Scientist: The target is cytochrome c from Candidatus Methylospira mobilis: MGLFNMDMGMGMHMEGDIARGEHVAISTCAACHGRYGISSSDTIPNLAGQQAMYLYGALTAYRDKVRHVQVMTDVASKLSERDIADVTAYYAHLPDRKW

The starting antibody Fv, numbered sequentially along each chain, is: VH: EVQLQESGPSLVKPSQTLSLTCSVTGDSVTSNEWSWIRKFPGNKLEYMGYIGRYGYSYYHPSLKSRISITRDTSKNQYYLQLNSVTTEDTATYYCARDNYDYWGQGTSVTVSS VL: DIVLTQSPATLSVTPGDSVSLSCRASQSVSDFLHWYQQKSHESPRLLIKYVSTLESGIPSRFSGSGSGTDFTLSINSVETEDFGMYFCQQDLYPNTTFGGGTKLEIK

Modelled complex:
């Protein structure tokens, strides 16, 4: 029994397409979270370099209304399962500071 | 050495479509993000948009209804198409690599009847 | 859009003078603020990225400082090749914006 689901047949696989994730990030997320996943606001978290599994879990919690921040629940409710996998893979690959 | 070169018409009539080409050498259009920027008379710079490594394009909201940025990876070129131009679109147009470390020489475009 | 306001619009100096050019953002851009030089009939040239990091090949008389909303480009002992336009730019958000520019001209 490993950590969490490692089986390709289960719904917890975190296969994301970084290319499509870039599109989702720029069109849906970056106006608040920054072009590079780094925010200037104390109330808007940085996303760059966070673990993909953590980001996926957080975003699905907003979508499923387990977590309640209105703007994020509105955003997450419009994302497909594929969008969530893609955008979280994208942000997880970004450096935590742009150089 | 990375080099960018703009090409296209220098004169376009109002209501027509402006089409420009950026030819890239020394780098691949799929390895970076590539922008279009224009400079109006009076030295104002305007960012128009970019095309990314995977072919997704971002457009400045003020231009979104009439701009298209596309690429041809086999020719290592990317393109600007600006529809329904007016005299206010008269400017020098630059292509540039993201992070703006390499710019083309610029191409002057006049919109007039 | 984030508005970048540059001042002064024109700065007239004698070679050898030291000068500072201001860029003020309408909201915080963190350290995603860059400086460019553009001489007549030339393309813009990146001078400084991320507020204070000098681009390769740029003379050490150029320096940048600031944070958040207030930024400064400094030129220590202006040389004749330094005259031209200077622009700031932010790219924190996808809608990248440029300042209106400062013209550095000979007195």
């Amino acid at each position: 029994m490993g950590l969490f689901n490692m089986d390709m047949g289960m719904g917890m696989h975190m296969e994301g397409d970084i290319a499509r994730g870039e599109h989702v990030a720029i069109s849906t997320c970056a106006a608040c979270h920054g072009r590079y996943g780094i925010s200037s606001s104390d109330t808007i978290p940085n996303l760059a370099g966070q673990q993909a599994m953590y980001l996926y879990g957080a975003l699905t919690a907003y979508r499923d209304k387990v977590r309640h921040v209105q703007v994020m629940t509105d955003v997450a409710s419009k994302l497909s399962e594929r969008d969530i996998a893609d955008v979280t893979a994208y942000y997880a690959h970004l450096p935590d500071r742009k150089w | 050495e990375v080099q960018l070169q703009e090409s296209g018409p220098s004169l376009v009539k109002p209501s027509q479509t402006l089409s420009l080409t950026c030819s890239v050498t020394g780098d691949s259009v799929t390895s970076n993000e590539w922008s279009w920027i224009r400079k109006f008379p009076g030295n104002k710079l305007e960012y128009m948009g970019y095309i990314g490594r995977y072919g997704y394009s971002y457009y400045h909201p003020s231009l979104k209804s009439r701009i298209s940025i596309t690429r041809d990876t086999s020719k290592n070129q990317y393109y600007l198409q600006l529809n329904s131009v007016t005299t206010e679109d008269t400017a020098t147009y630059y292509c540039a690599r993201d992070n703006y470390d390499y710019w083309g020489q610029g191409t002057s475009v006049t919109v007039s009847s | 859009d984030i508005v970048l306001t540059q001042s002064p619009a024109t700065l007239s100096v004698t070679p050898g003078d030291s000068v500072s050019l201001s860029c003020r953002a309408s909201q915080s851009v963190s350290d995603f603020l860059h400086w460019y030089q553009q001489k007549s009939h030339e393309s813009p040239r990146l001078l400084i990225k991320y507020v204070s990091t000098l681009e390769s090949g740029i003379p050490s008389r150029f320096s940048g400082s600031g944070s958040g909303t207030d930024f400064t480009l400094s030129i220590n002992s202006v040389e004749t090749e330094d005259f031209g336009m200077y622009f700031c730019q932010q790219d924190l958000y996808p809608n990248t914006t440029f300042g209106g520019g400062t013209k550095l001209e000979i007195k």

Colleague: All structures and binding effects here are computed, not measured.

Scientist: The first round changes heavy-chain E to P at position 33 and D to S at 98, plus light-chain Y to I at 93. What happens?

Colleague: Predicted affinity falls sharply, and no reliable pose emerges. Both acids formed salt bridges with target R35, while the tyrosine hydrogen-bonded to target S40. The replacements cannot supply those side-chain interactions.

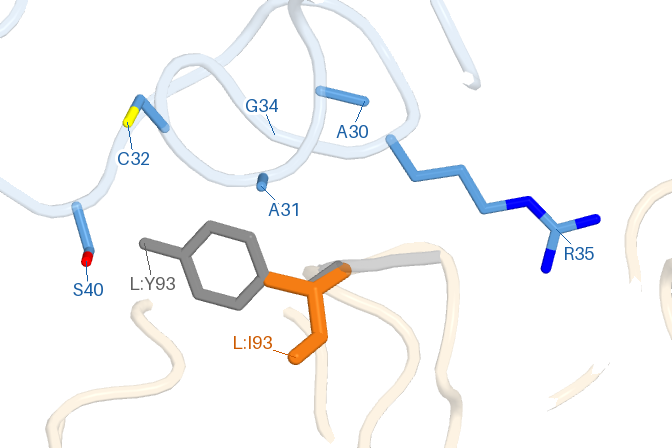
Light-chain Y to I at 93, overlaid on the earlier pose near target A31, G34 and S40, with the old side chain gray, the new orange and target residues blue. The close-ups each come from a single predicted structure, whose polar contacts are dashed; some don't hold up in repeat predictions, and the text doesn't count them.

Scientist: What about heavy-chain N to Q at 99, with light-chain D to L at 91 and L to H at 92?

Colleague: The predicted effect is negative. Light-chain D91 hydrogen-bonded to target Y36, which leucine's side chain cannot do. The other two residues bonded to target K98 and the R35 backbone, but the new contacts are uncertain.

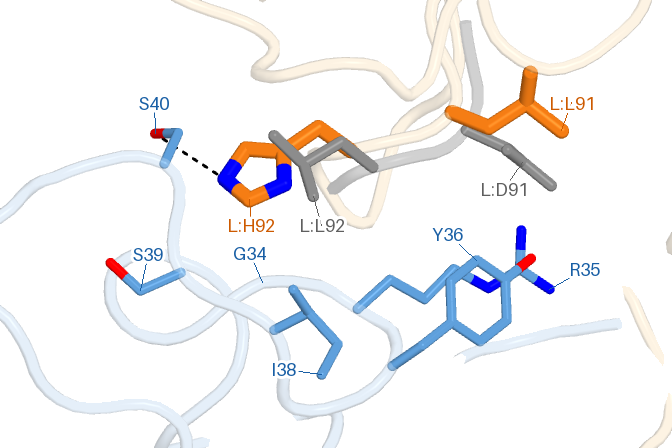
Light-chain D to L at 91 and L to H at 92, near target R35, Y36 and S40.

Scientist: And heavy-chain Y to D at 50 with Y to L at 58?

Colleague: That is a much poorer predicted binder, with no trustworthy placement. The rings rested against target R35 and I26 respectively, and smaller side chains may leave gaps.

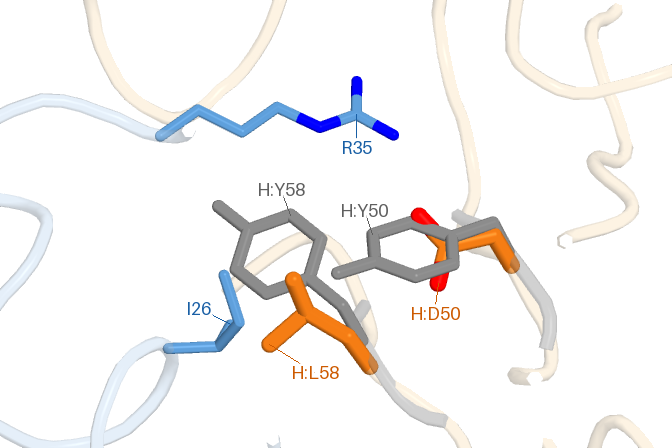
Heavy-chain Y to D at 50 and Y to L at 58, overlaid on the earlier pose beside target I26 and R35.

Scientist: Next come heavy-chain Y to L at 54 and Y to G at 100, with light-chain P to H at 94.

Colleague: They are predicted to be strongly deleterious, leaving the pose unresolved. Heavy-chain Y54 covered target A19, and Y100 only grazed R35. Light-chain P94 sat against target A30 and R35, where histidine might be too bulky.

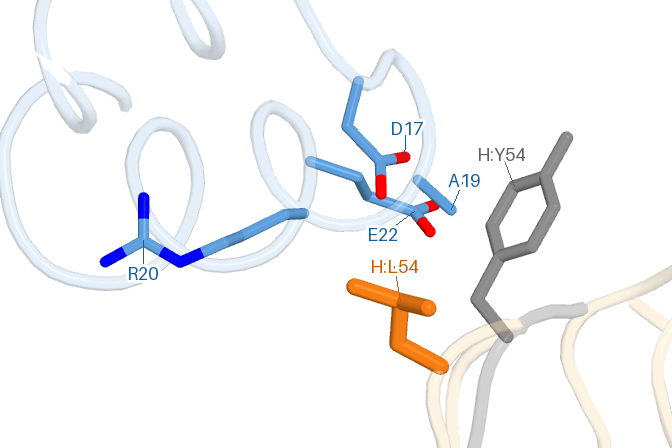
Heavy-chain Y to L at 54, near target A19 and E22.

Scientist: How does light-chain S to I at 30 fare?

Colleague: Predicted affinity rises, making this the running best. Both residues touch target S40, but isoleucine offers more nonpolar surface. Nearby, light-chain F32 and L92 gain contacts with target R97 and I38, perhaps outweighing lost contacts with K98.

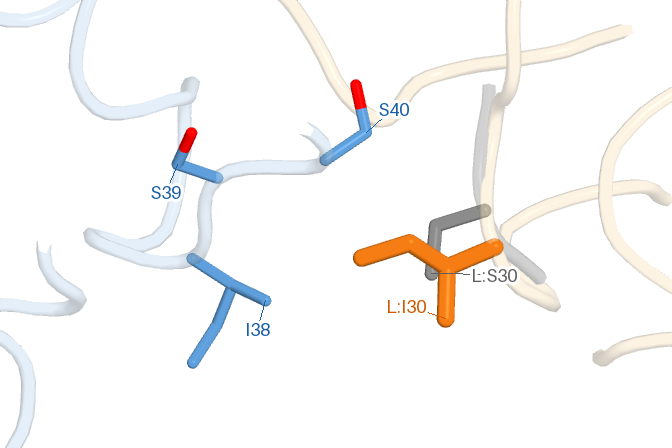
Light-chain S to I at 30, beside target I38, S39 and S40.

Scientist: From there, what about heavy-chain Y to K at 54 and Y to T at 56, plus light-chain T to Y at 96?

Colleague: The modelled interaction gets far weaker, without a dependable pose. The tyrosines lay along the target helix at I18, A19, E22 and H23, so lost ring packing is a plausible cause. Light-chain T96 scarcely reached the target.

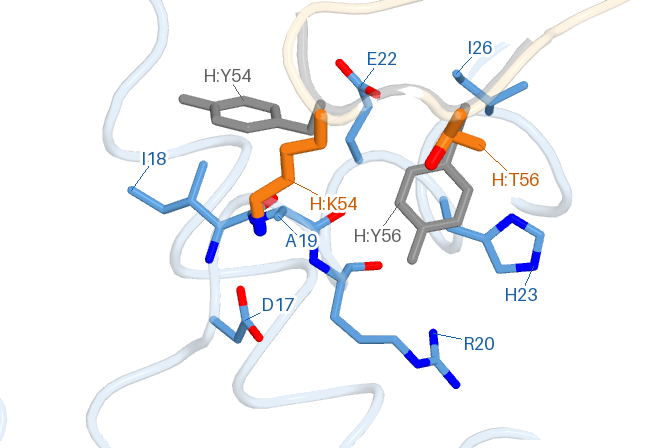
Heavy-chain Y to K at 54 and Y to T at 56, overlaid on the earlier pose near target A19, E22 and H23.

Scientist: Take heavy-chain G to R at 52, with light-chain D to W at 91 and Y to T at 93.

Colleague: Predicted affinity drops steeply, and the placement is unclear. Arginine and tryptophan may crowd the sites near target E22 and Y36. Threonine probably cannot match the tyrosine's reach across target A31, C32, G34 and S40.

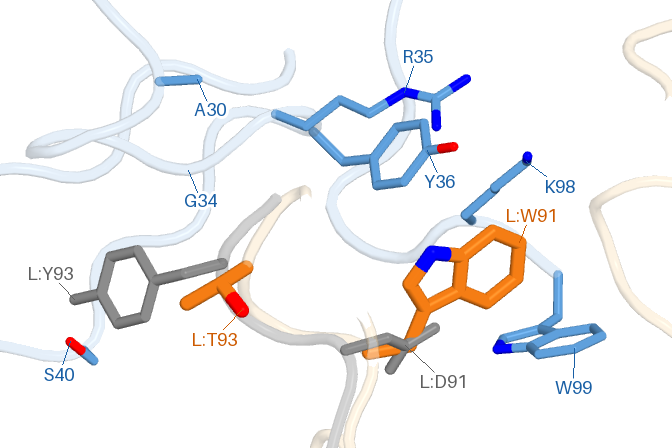
Light-chain D to W at 91 and Y to T at 93, near target G34, Y36 and S40.

Scientist: And heavy-chain Y to H at 56, with light-chain S to R at 28 and Y to F at 50?

Colleague: The combination is predicted to be beneficial and becomes the running best. Histidine keeps the contact with target H23 and adds hydrogen bonds to the A19 backbone and, through its own backbone, E22. Arginine adds a bond to target S40 and a salt bridge with D42. Neither ring at light-chain 50 makes steady contact. The new polar contacts probably help, though no substitution is isolated.

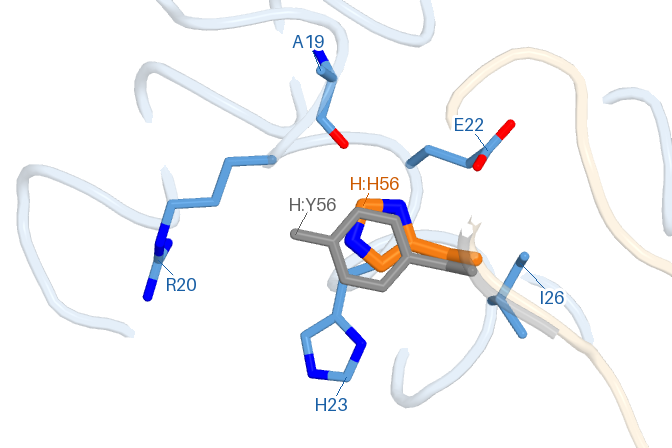
Heavy-chain Y to H at 56, beside target A19, E22 and H23.

Scientist: What does heavy-chain E to R at 33 do?

Colleague: The predicted effect is strongly negative. Glutamate paired with target R35 while sitting near the like-charged E22. Arginine reverses this, bridging to E22 but facing R35, and heavy-chain Y47 and Y50 lose their R35 contacts too. Satisfying R35 appears to matter more.

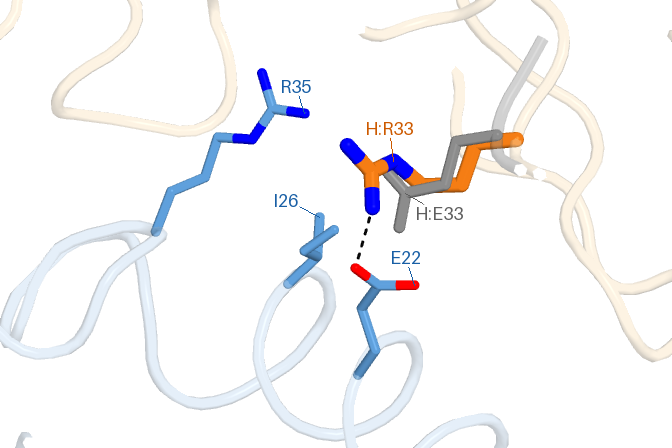
Heavy-chain E to R at 33, with the earlier binder overlaid on the new pose, near target E22, I26 and R35.

Scientist: Suppose heavy-chain Y to N at 54 accompanies light-chain D to W at 91 and Y to T at 93.

Colleague: The result is a far poorer predicted binder with no settled pose. The light-chain pair already featured in a loss. Asparagine also removes a ring that now spans target I18, A19, E22 and Y90 and hydrogen-bonds to H93.

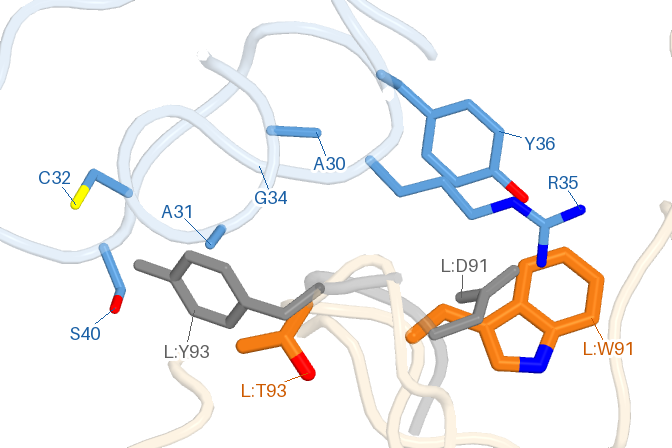
Light-chain D to W at 91 and Y to T at 93, overlaid on the earlier pose near target G34, Y36 and S40.

Scientist: What about heavy-chain D to S at 98, with light-chain R to K at 28 and F to L at 32?

Colleague: The modelled interaction weakens greatly. Serine gives up the salt bridge to target R35 and the hydrogen bond to Y36. Lysine keeps the charge but loses the bonds to target S40 and D42, while leucine leaves Y36 and I38 for W99.

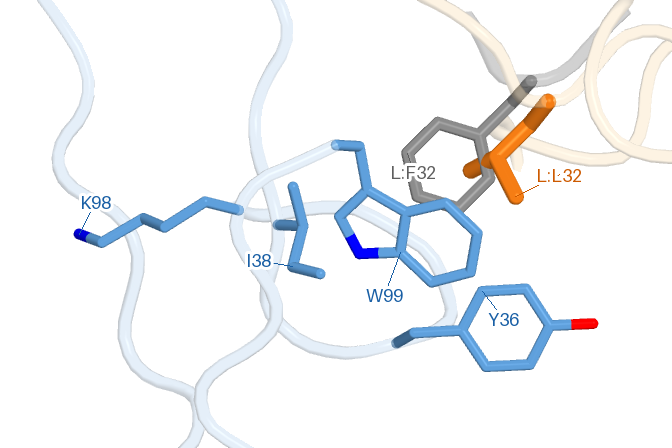
Light-chain F to L at 32, among target Y36, I38, K98 and W99.

Scientist: And heavy-chain G to A at 52, with light-chain F to L at 32 and F to N at 50?

Colleague: Predicted affinity falls. Alanine and asparagine gain contacts with target E22 and W99, but leucine trades I38 for K98. Heavy-chain Y54 also loses target Y90 and H93, perhaps because the added methyl shifts its loop.

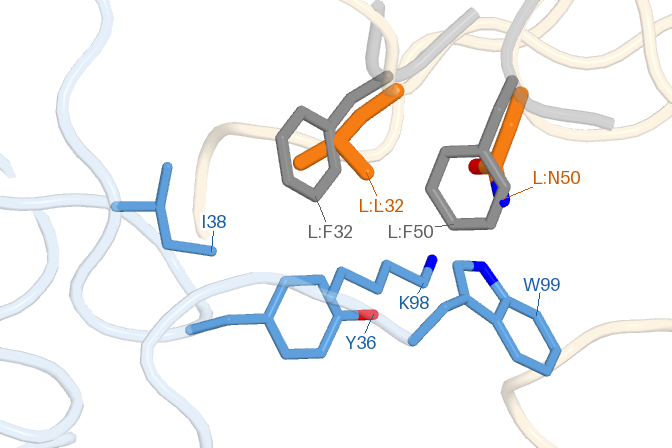
Light-chain F to L at 32 and F to N at 50, near target Y36, K98 and W99.

Scientist: Now heavy-chain Y to N at 100 and light-chain D to Q at 31?

Colleague: The modelled interaction gets stronger, so both enter the running best. The longer, neutral glutamine lies against target W99, which aspartate only brushed, and light-chain F50 joins it. That may offset losing the heavy-chain tyrosine's hydrogen bond to target R35, as asparagine makes no lasting contact.

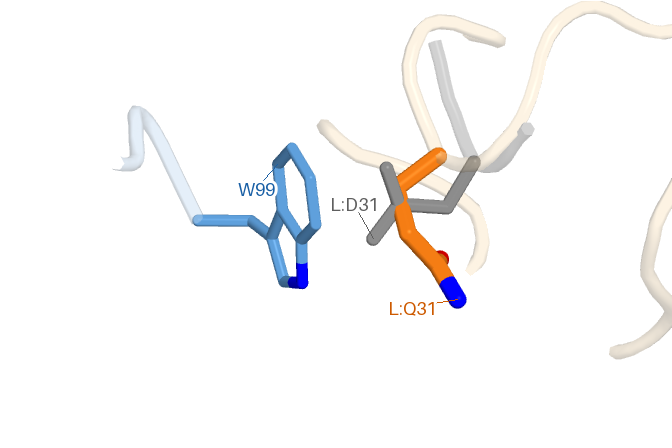
Light-chain D to Q at 31, beside target W99.

Scientist: How about heavy-chain H to Y at 56, with light-chain I to S at 30 and D to Y at 91?

Colleague: Predicted affinity falls a long way, and the pose becomes uncertain. Two substitutions restore starting residues, removing the histidine bonded to target A19 and the isoleucine against S40 and W99. The third replaces target Y36's small acidic partner with a bulky ring.

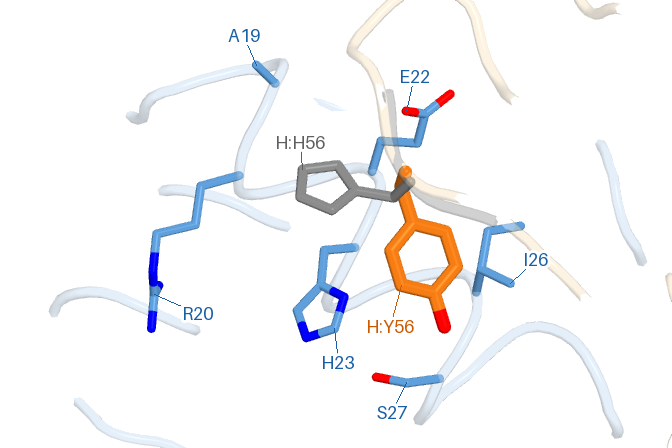
Heavy-chain H to Y at 56, near target A19, E22 and H23.

Scientist: Consider light-chain F to I at 50, D to E at 91 and L to M at 92.

Colleague: The set is predicted to be highly deleterious. Isoleucine loses target K98, and light-chain R28 and Q31 lose contacts with S40 and W99. Yet glutamate keeps target Y36 and adds a salt bridge to R35, while methionine adds S39. The contacts do not explain so large a drop.

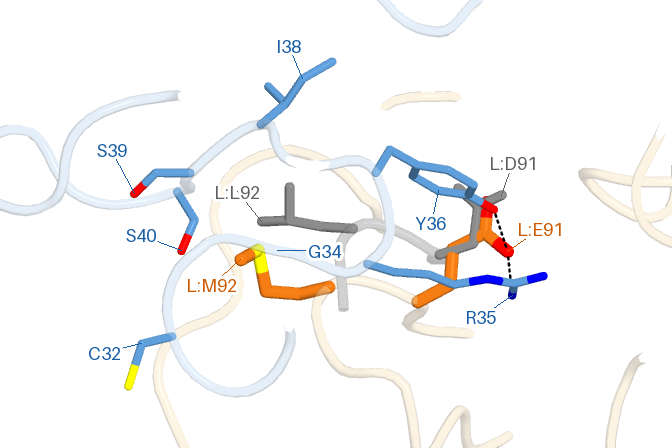
Light-chain D to E at 91 and L to M at 92, near target R35, Y36 and S39.

Scientist: And heavy-chain Y to F at 50 with light-chain D to L at 91?

Colleague: The predicted effect is large and negative. Phenylalanine retains target R35 and adds I26. Leucine still touches target Y36 but loses the hydrogen bond, and light-chain R28 loses a bond to S40. Those bonds may matter, though the missing tyrosine hydroxyl could too.

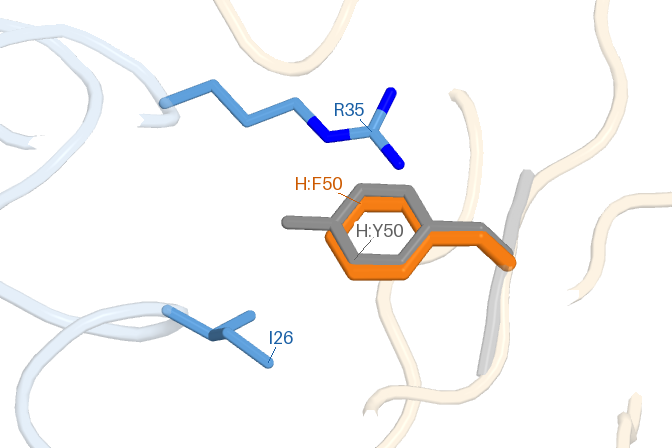
Heavy-chain Y to F at 50, beside target I26 and R35.

Scientist: Which design is best overall?

Colleague: The one carrying heavy-chain H56 and N100 with light-chain R28, I30, Q31 and F50. It is a far better predicted binder than the start, with a moderately confident interface: VH: EVQLQESGPSLVKPSQTLSLTCSVTGDSVTSNEWSWIRKFPGNKLEYMGYIGRYGHSYYHPSLKSRISITRDTSKNQYYLQLNSVTTEDTATYYCARDNNDYWGQGTSVTVSS VL: DIVLTQSPATLSVTPGDSVSLSCRASQRVIQFLHWYQQKSHESPRLLIKFVSTLESGIPSRFSGSGSGTDFTLSINSVETEDFGMYFCQQDLYPNTTFGGGTKLEIK

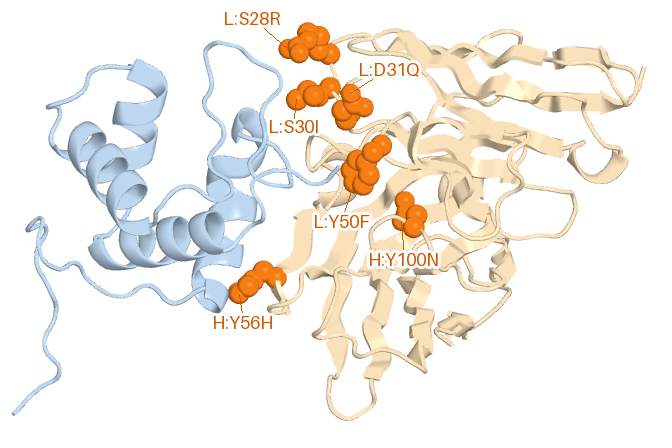
The final complex, with the target pale blue, the binder pale orange and side chains differing from the start as orange spheres.

Scientist: So what does this target want?

Colleague: The predictions favor acids at heavy-chain 33 and 98 around target R35, supported by heavy-chain Y47 and Y50. The target helix from I18 to I26 suits rings: heavy-chain Y54, Y58 and a hydrogen-bonding H56.

On the light chain, they favor D91 for target Y36, and L92, Y93 and P94 against target A30 to S40. Arginine at 28 and nonpolar isoleucine at 30 engage target S40, while neutral Q31 and aromatic F32 and F50 cover W99.

Avoid positive charge at heavy-chain 33. Replacing light-chain D91 or shrinking heavy-chain Y54, light-chain F32 or light-chain Y93 also looks unfavorable, although those changes only appear alongside other substitutions.